Mutating a nanobody against an Algoriphagus PIN domain protein

The target is a PIN domain-containing protein from Algoriphagus: MVKIFLDTNVVIDLLGKRQPFFEDAKKFLILAQNGLARLFIAECSLGNLFYLAFEVYKIPQLEFSMHEFISICEIASSGKKVISQSLNSEFKDKEDGLQYYTALDNKMDFLITRDKKDFKYGYGKMPVLSPVEFFA

The starting binder is a 118-residue nanobody (VHH): QVQLVESGGGLVQPGGSLRLSCAASGFTFSDYAMNWYRQVPGQGLEWVTSIFDDILIFYADSVKGRFTVSRDNPKSTVSLQMNSLKPEDTGVYYCMAKNQYDPDDEHWGQGTQVTVSS

Backbone model:
């Protein structure tokens, strides 16, 4: 089963139903619900996700949406190795580096982001795609 | 014991076509996602395409509409039809099998050279 890692912004698109991005982002939920894919987010990104969703965007009914999302999505663990990989990398945003190396170390088939340019500093063999590219 | 053997590479003019093949042995082929990567000399590997089954097929943006991947599970083969070839498609093409149930279980072929030049 294909293993798909979602960056934090794609998850916010799902939780906040942010148009137009929600339309492609929701297709990942459909794949997972149909048993065609496994969806992942980084454990090390959860603090940032909660801050953005609850405090910055103040997404309505978020407790319900988060419970639904977590029932479908799996959590990818990070450790000291991932921290060192991000800090030693050319990633401008070290949080993006944390996500990338978490996905790489957990052997994800794809990392999904709307902002591929932010992930161009990764040197692994894992493809980085936008939601549009993934479903095109 | 486990083997992936690519074939079908060669020299072709821009706009031409090639068909690559990868013959697999030593594992349960249907349990694996099949992948093509390419390497330009002096650069890292570039992902080209992945095929999980006859429905879940993915392409790098640079090859969409020009390349078609297919698999034949009974024959344990994966093929890559490359049309409208460009000089930037030049490289060593590697077949890679990744176990869909054990992410640490992956195997690489030796590669086949594709050269697109006048």
């Amino acid at each position: 089963m294909v293993k798909i890692f979602l960056d934090t912004n794609v998850v916010i698109d799902l939780l906040g139903k942010r148009q137009p991005f929600f339309e492609d982002a929701k297709k990942f939920l459909i794949l997972a619900q149909n048993g065609l894919a496994r969806l992942f987010i980084a454990e090390c990104s959860l603090g940032n996700l909660f801050y953005l969703a609850f405090e910055v965007y103040k997404i309505p009914q978020l407790e319900f949406s988060m419970h639904e999302f977590i029932s479908i999505c799996e959590i990818a663990s990070s450790g000291k190795k991932v921290i060192s990989q991000s800090l030693n990398s050319e990633f401008k945003d070290k949080e993006d580096g944390l996500q990338y190396y978490t996905a790489l170390d957990n052997k994800m088939d794809f990392l999904i982001t709307r902002d591929k340019k932010d992930f161009k500093y990764g040197y692994g063999k894992m493809p980085v795609l936008s939601p549009v590219e993934f479903f095109a | 014991q486990v083997q992936l053997v690519e074939s079908g590479g060669g020299l072709v003019q821009p706009g031409g076509s090639l068909r690559l093949s990868c013959a697999a042995s030593g594992f349960t082929f249907s349990d694996y996602a099949m992948n093509w990567y390419r390497q330009v000399p002096g650069q890292g590997l570039e992902w080209v395409t992945s095929i999980f089954d006859d429905i879940l097929i993915f392409y790098a943006d640079s090859v969409k509409g020009r390349f078609t991947v297919s698999r034949d599970n009974p024959k344990s083969t994966v093929s890559l039809q490359m049309n409208s070839l460009k000089p930037e498609d030049t490289g060593v093409y590697y077949c890679m099998a990744k176990n869909q149930y054990d992410p640490d279980d992956e195997h690489w072929g030796q590669g086949t050279q594709v050269t697109v030049s006048s």

Numbering is sequential along each chain, with no antibody scheme. The site combines a hydrophobic patch (target Val2, Phe110, Pro127, Leu129 and Phe134) with charged loop residues (target Lys107, Asp109 and Lys125). The binder meets the patch with Trp47, Phe52 and Phe58, and the charges mainly with CDR3. All the complexes here are computer models, so every outcome is a prediction rather than a measurement.

Variant 1. With Ile55Gly in CDR2 and Gln100Val in CDR3, predicted engagement of the target drops sharply. Ile55 has no stable contact to lose, while Gln100 hydrogen-bonds to the backbone of target Met1, which a valine side chain cannot do. Glycine may also loosen CDR2. The variant has no reliable binding geometry, and the two effects cannot be separated.

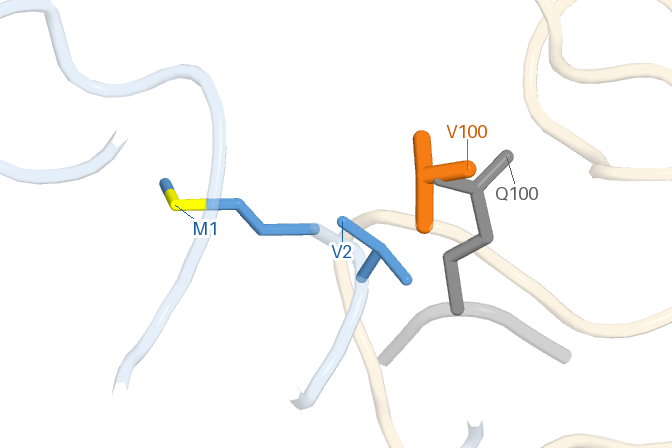
Gln100Val beside target Met1 and Val2, with the old side chain gray, the new one orange and target residues blue. In every panel, a dashed line is a polar contact in that particular model; some don't hold up in repeat predictions, and the text doesn't count them.

Variant 2. Making Asp104Asn and Glu106Val together loosens the binder's modelled hold. These CDR3 acids form salt bridges with target Lys107 and Lys125 respectively, and both replacements are neutral. The model no longer places the binder with confidence, plausibly because charge pairing is lost.

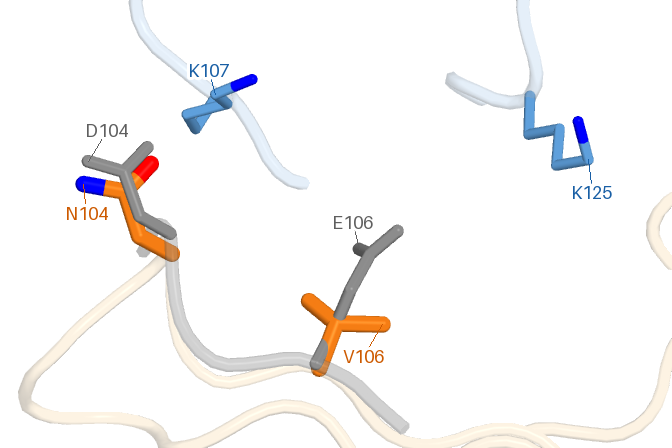
Asp104Asn and Glu106Val with target Lys107 and Lys125.

Variant 3. The CDR2 pair Ser50Ala and Phe58Ile seems to do little to predicted binding. Position 50 only grazes target Phe110 either way. Ile58 takes over the ring's packing against target Phe110 and Phe134, and binder Leu56 gains contact with target Val2 and Phe134. A branched hydrophobe appears adequate in this combination, but the starting design stays in place.

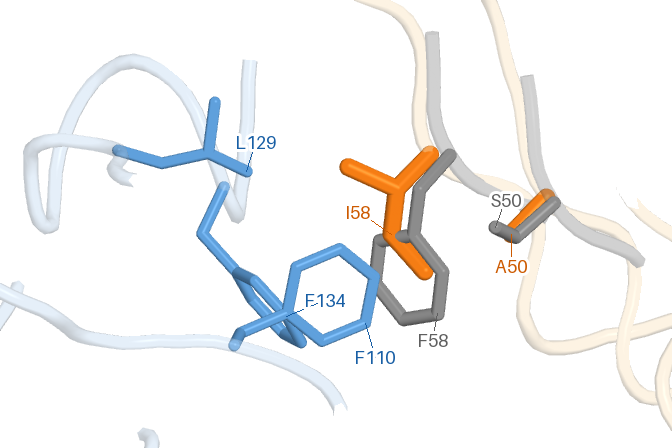
Phe58Ile and Ser50Ala near target Phe110, Leu129 and Phe134.

Variant 4. Phe58Met alone weakens predicted binding, and the binder's position becomes uncertain. Methionine is hydrophobic too, but its flexible chain may fit against target Phe110 and Phe134 less snugly than a ring or the more constrained isoleucine.

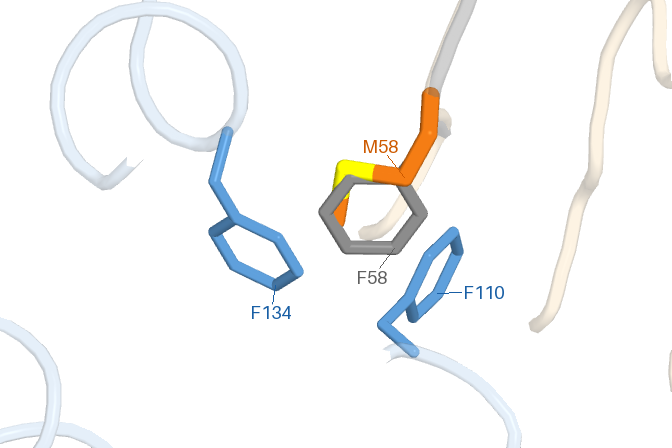
Phe58Met with target Phe110 and Phe134.

Variant 5. Against the best design so far, Asp54Glu in CDR2 plus Tyr101Glu in CDR3 ranks far higher for predicted binding. Position 54 makes no lasting contact before or after, and position 101 goes from none to just brushing target Met1, so the contacts do not explain the gain. Extra negative charge might suit the target's lysines, but neither mutation is tested alone. Both are carried forward.

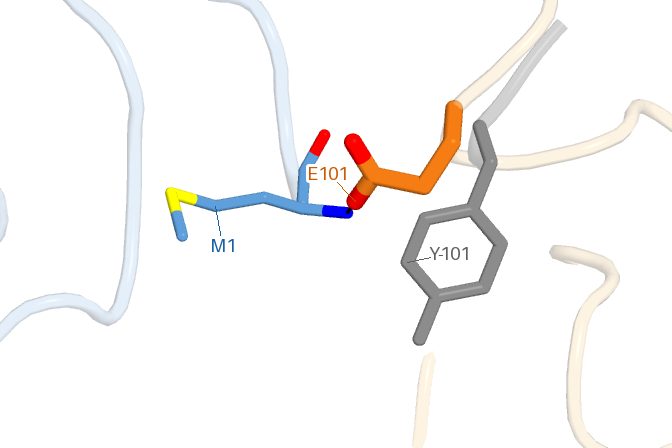
Tyr101Glu next to target Met1.

Variant 6. With Phe58Met and Glu106Gln, modelled engagement falls. Met58 still lies against target Phe110 and Phe134, but neutral Gln106 gives up the salt bridge to target Lys125 and only skims target Lys107. Binder Trp108 picks up packing on that Lys125, apparently without making up the difference. Either mutation could contribute.

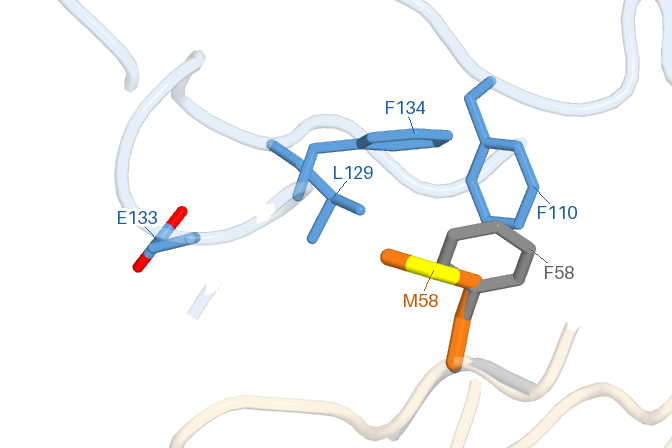
Phe58Met among target Phe110, Leu129, Glu133 and Phe134.

Variant 7. Asp104Glu leaves the predicted hold about as tight as before. The longer side chain keeps the charge but trades the salt bridge with target Lys107 for a glancing contact, which suggests that this particular bridge is dispensable. Asp104 is retained.

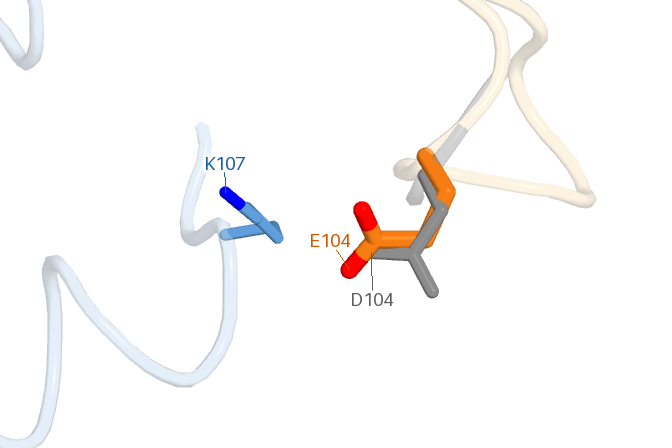
Asp104Glu beside target Lys107.

Variant 8. Phe58Gly seems to hurt badly in the prediction, and no dependable binding arrangement emerges. Glycine removes the whole side chain that covers target Phe110 and Phe134, probably leaving a gap over the hydrophobic patch.

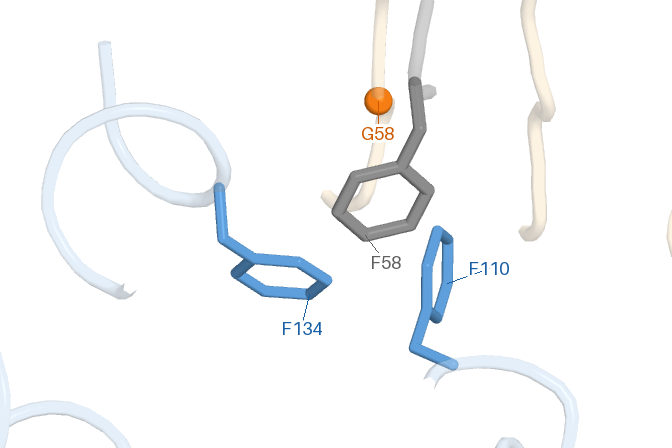
Phe58Gly with target Phe110 and Phe134.

Variant 9. Asp104Glu with Glu106Trp greatly weakens predicted binding. The salt bridges to target Lys107 and Lys125 both disappear, and each new side chain makes only marginal contact with Lys107. Since Asp104Glu alone changes little, the likelier cause is the bulky, uncharged tryptophan at 106.

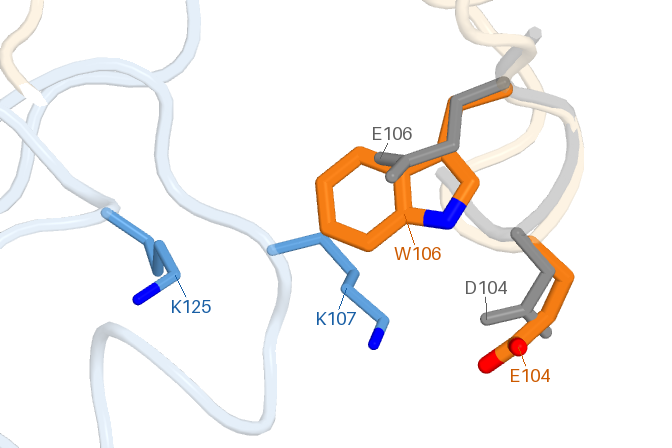
Glu106Trp and Asp104Glu near target Lys107 and Lys125.

Variant 10. The CDR3 pair Lys98Tyr and Glu106Tyr ranks far below the best design so far for predicted binding. Binder Lys98 normally forms a salt bridge with target Asp109 and hydrogen-bonds to the backbone of target Lys107, while Glu106 pairs with target Lys125. Tyrosine supplies neither charge, which may be why the model cannot settle on a complex.

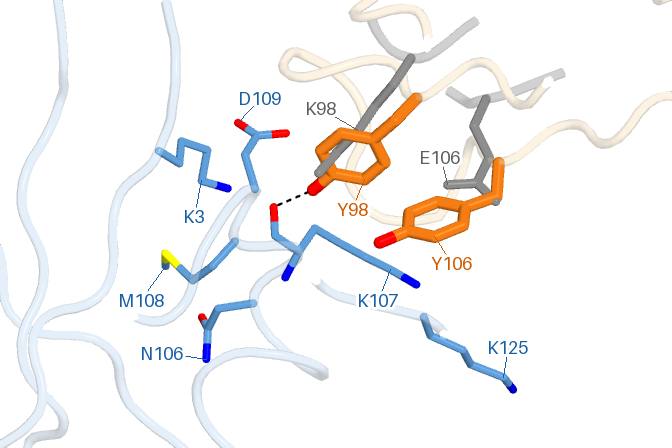
Lys98Tyr and Glu106Tyr with target Lys107, Asp109, Lys125 and their neighbors.

Variant 11. With Pro103Ile in CDR3, computed engagement drops steeply. Isoleucine keeps proline's packing against target Lys107 and also reaches target Lys3, but binder Lys98 now sits near that same Lys3, putting two positive charges together. Proline probably holds the loop in a useful shape, which the added contact does not replace.

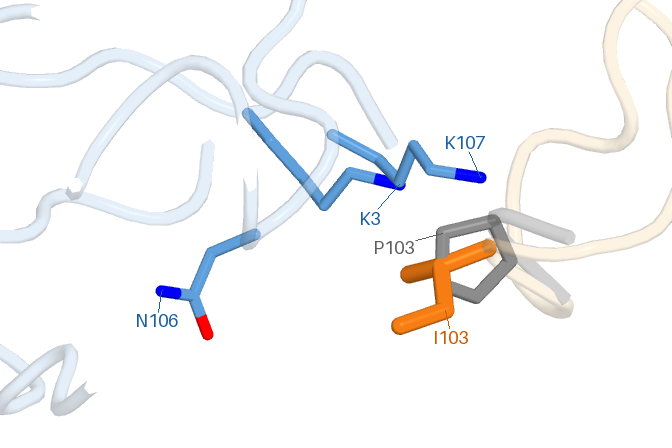
Pro103Ile near target Lys3, Asn106 and Lys107.

Variant 12. Gln100Met loosens the modelled hold. The glutamine's hydrogen bond to the backbone of target Met1 gives way to a faint contact. Methionine has similar reach but no amide, so this position appears to need a polar group.

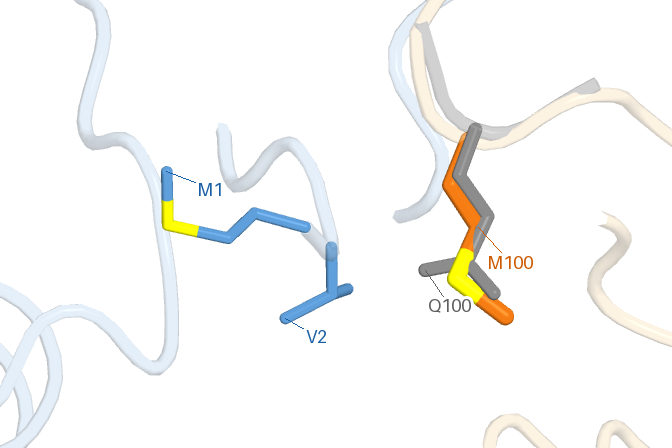
Gln100Met beside target Met1 and Val2.

Variant 13. Lys98Gln seems to do major damage to predicted binding. Glutamine loses both the salt bridge to target Asp109, which it now only grazes, and the hydrogen bond to the backbone of target Lys107. Binder Pro103 gains packing on target Lys3, to little apparent benefit. Polarity alone does not seem to replace lysine's charge and reach.

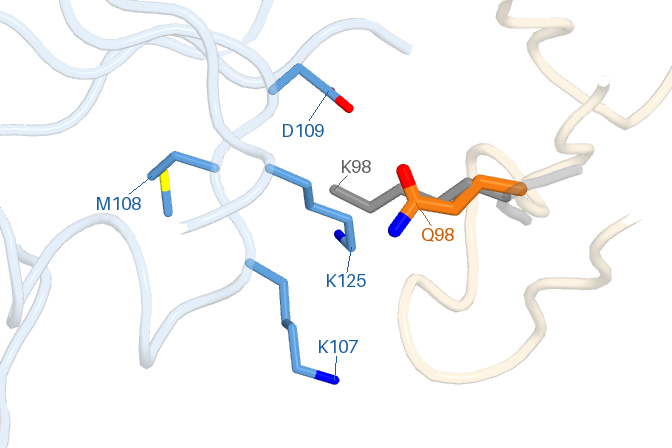
Lys98Gln with target Lys107, Met108, Asp109 and Lys125.

Variant 14. Leu56Asn with Phe58Met, both in CDR2, weakens predicted binding considerably. Leu56 lightly contacts target Val2 and Leu36, whereas Asn56 hydrogen-bonds to the Leu36 backbone. Met58 packs against target Phe110, Leu129 and Phe134. Despite the added contacts, a polar amide may be a poor fit in these greasy surroundings, though Phe58Met is already unfavorable alone and could share the blame.

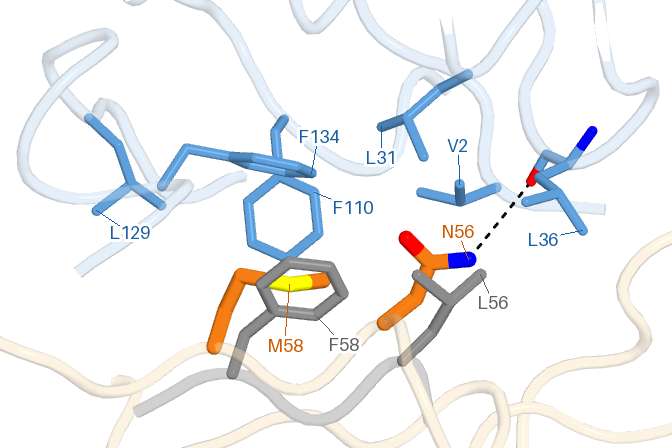
Phe58Met and Leu56Asn among target Val2, Leu31, Leu36, Phe110, Leu129 and Phe134.

Variant 15. Compared with the best design so far, Phe52Val plus Phe58Ser ranks much lower for predicted binding. Binder Phe52 rests on target Val2, Asp109 and Phe110, and Phe58 covers target Phe110 and Phe134. Shrinking both CDR2 rings, one to a polar residue, presumably uncovers much of the patch, and the modelled placement becomes unreliable.

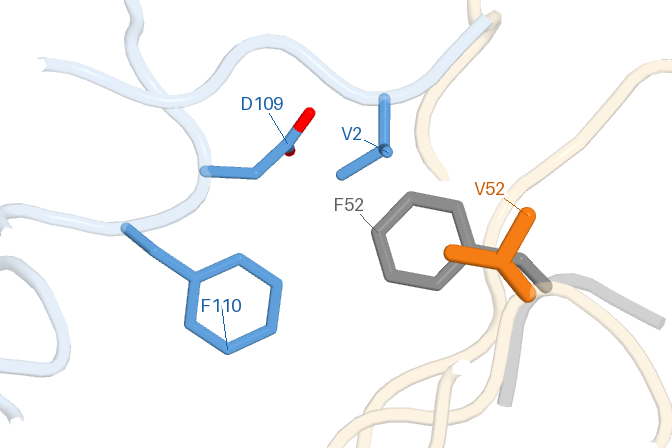
Phe52Val with target Val2, Asp109 and Phe110.

Variant 16. With Glu106Val alone, predicted engagement declines. The salt bridge to target Lys125 is gone, and valine finds no lasting contact in its place. This isolates a cost at position 106 and fits the losses in every other variant that removes its charge.

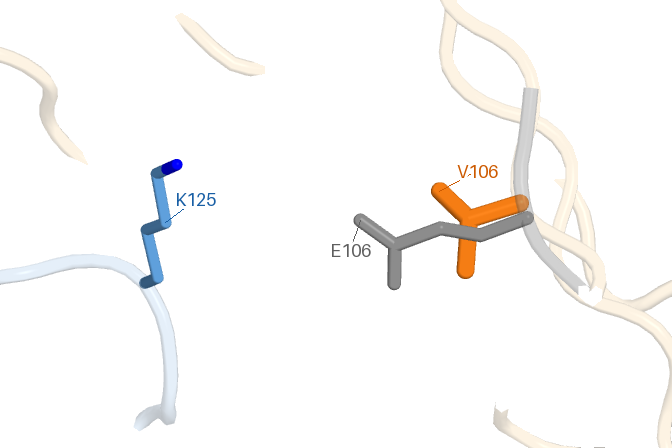
Glu106Val next to target Lys125.

Variant 17. Leu56Met tightens the binder's modelled hold. Where leucine just brushes target Val2 and Leu36, methionine packs against Val2 and reaches Leu31 on a target helix. Binder Trp108 also gains packing on target Lys125. The longer, unbranched side chain seems to extend the hydrophobic contact, and the mutation is carried forward.

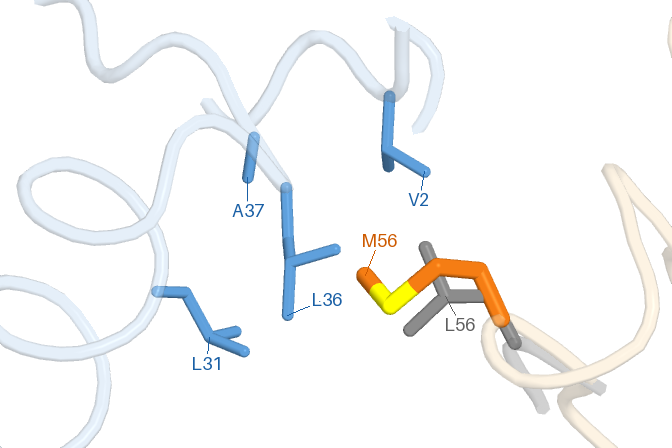
Leu56Met among target Val2, Leu31, Leu36 and Ala37.

Variant 18. Phe52Leu seems to hurt predicted binding severely, leaving no trustworthy model of the complex. Leucine is still hydrophobic, but it probably cannot span target Val2, Asp109 and Phe110 as the broad, flat ring does.

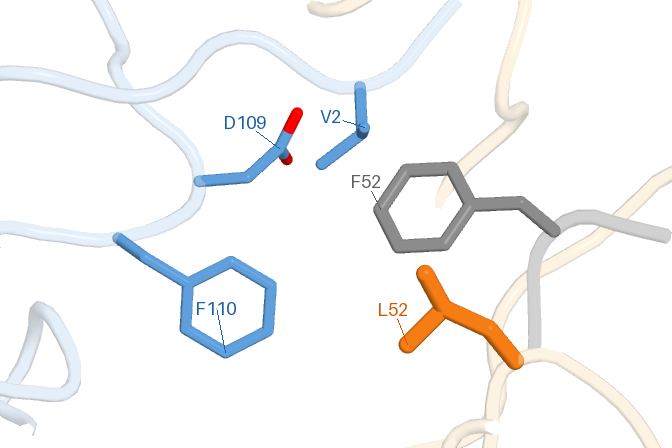
Phe52Leu with target Val2, Asp109 and Phe110.

The best design overall is variant 17, which carries Asp54Glu, Leu56Met and Tyr101Glu. It has a confidently modelled interface and is predicted to bind far better than the start: QVQLVESGGGLVQPGGSLRLSCAASGFTFSDYAMNWYRQVPGQGLEWVTSIFDEIMIFYADSVKGRFTVSRDNPKSTVSLQMNSLKPEDTGVYYCMAKNQEDPDDEHWGQGTQVTVSS

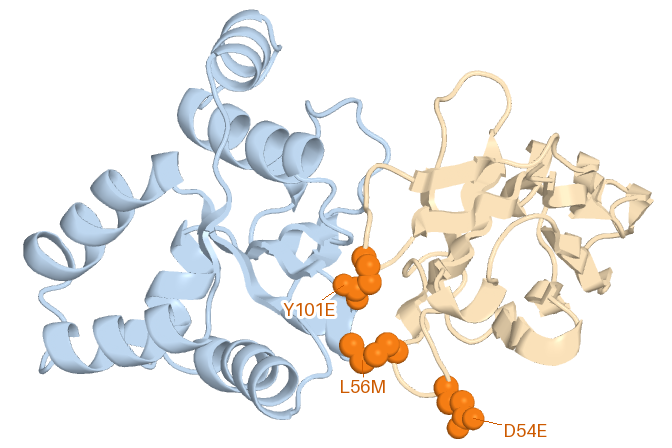
The final complex, with the target pale blue, the binder pale orange and the side chains that differ from the start as orange spheres.

So what does this target want? Over its hydrophobic patch, the predictions favor phenylalanine at binder position 52, methionine at 56 reaching target Val2 and Leu31, and phenylalanine at 58, where isoleucine is tolerated alongside Ser50Ala. Binder framework residues Tyr37, Trp47, Lys64 and Trp108 also make contacts, but are untested.

In CDR3, the predictions favor lysine at 98 for target Asp109, glutamine at 100 for the target Met1 backbone, proline at 103 against target Lys107, and glutamate at 106 for target Lys125. Position 104 accepts either acid. Glutamates at 54 and 101 are favored as a pair, for reasons the contacts leave open.

The models argue against shrinking the rings at 52 and 58 to small residues, using leucine at 52 or methionine at 58, neutralizing 98 or 106, and putting a hydrophobic side chain at 100. They also warn against judging a mutation by its new contacts alone, since Pro103Ile touches more of the target yet is predicted to bind much worse.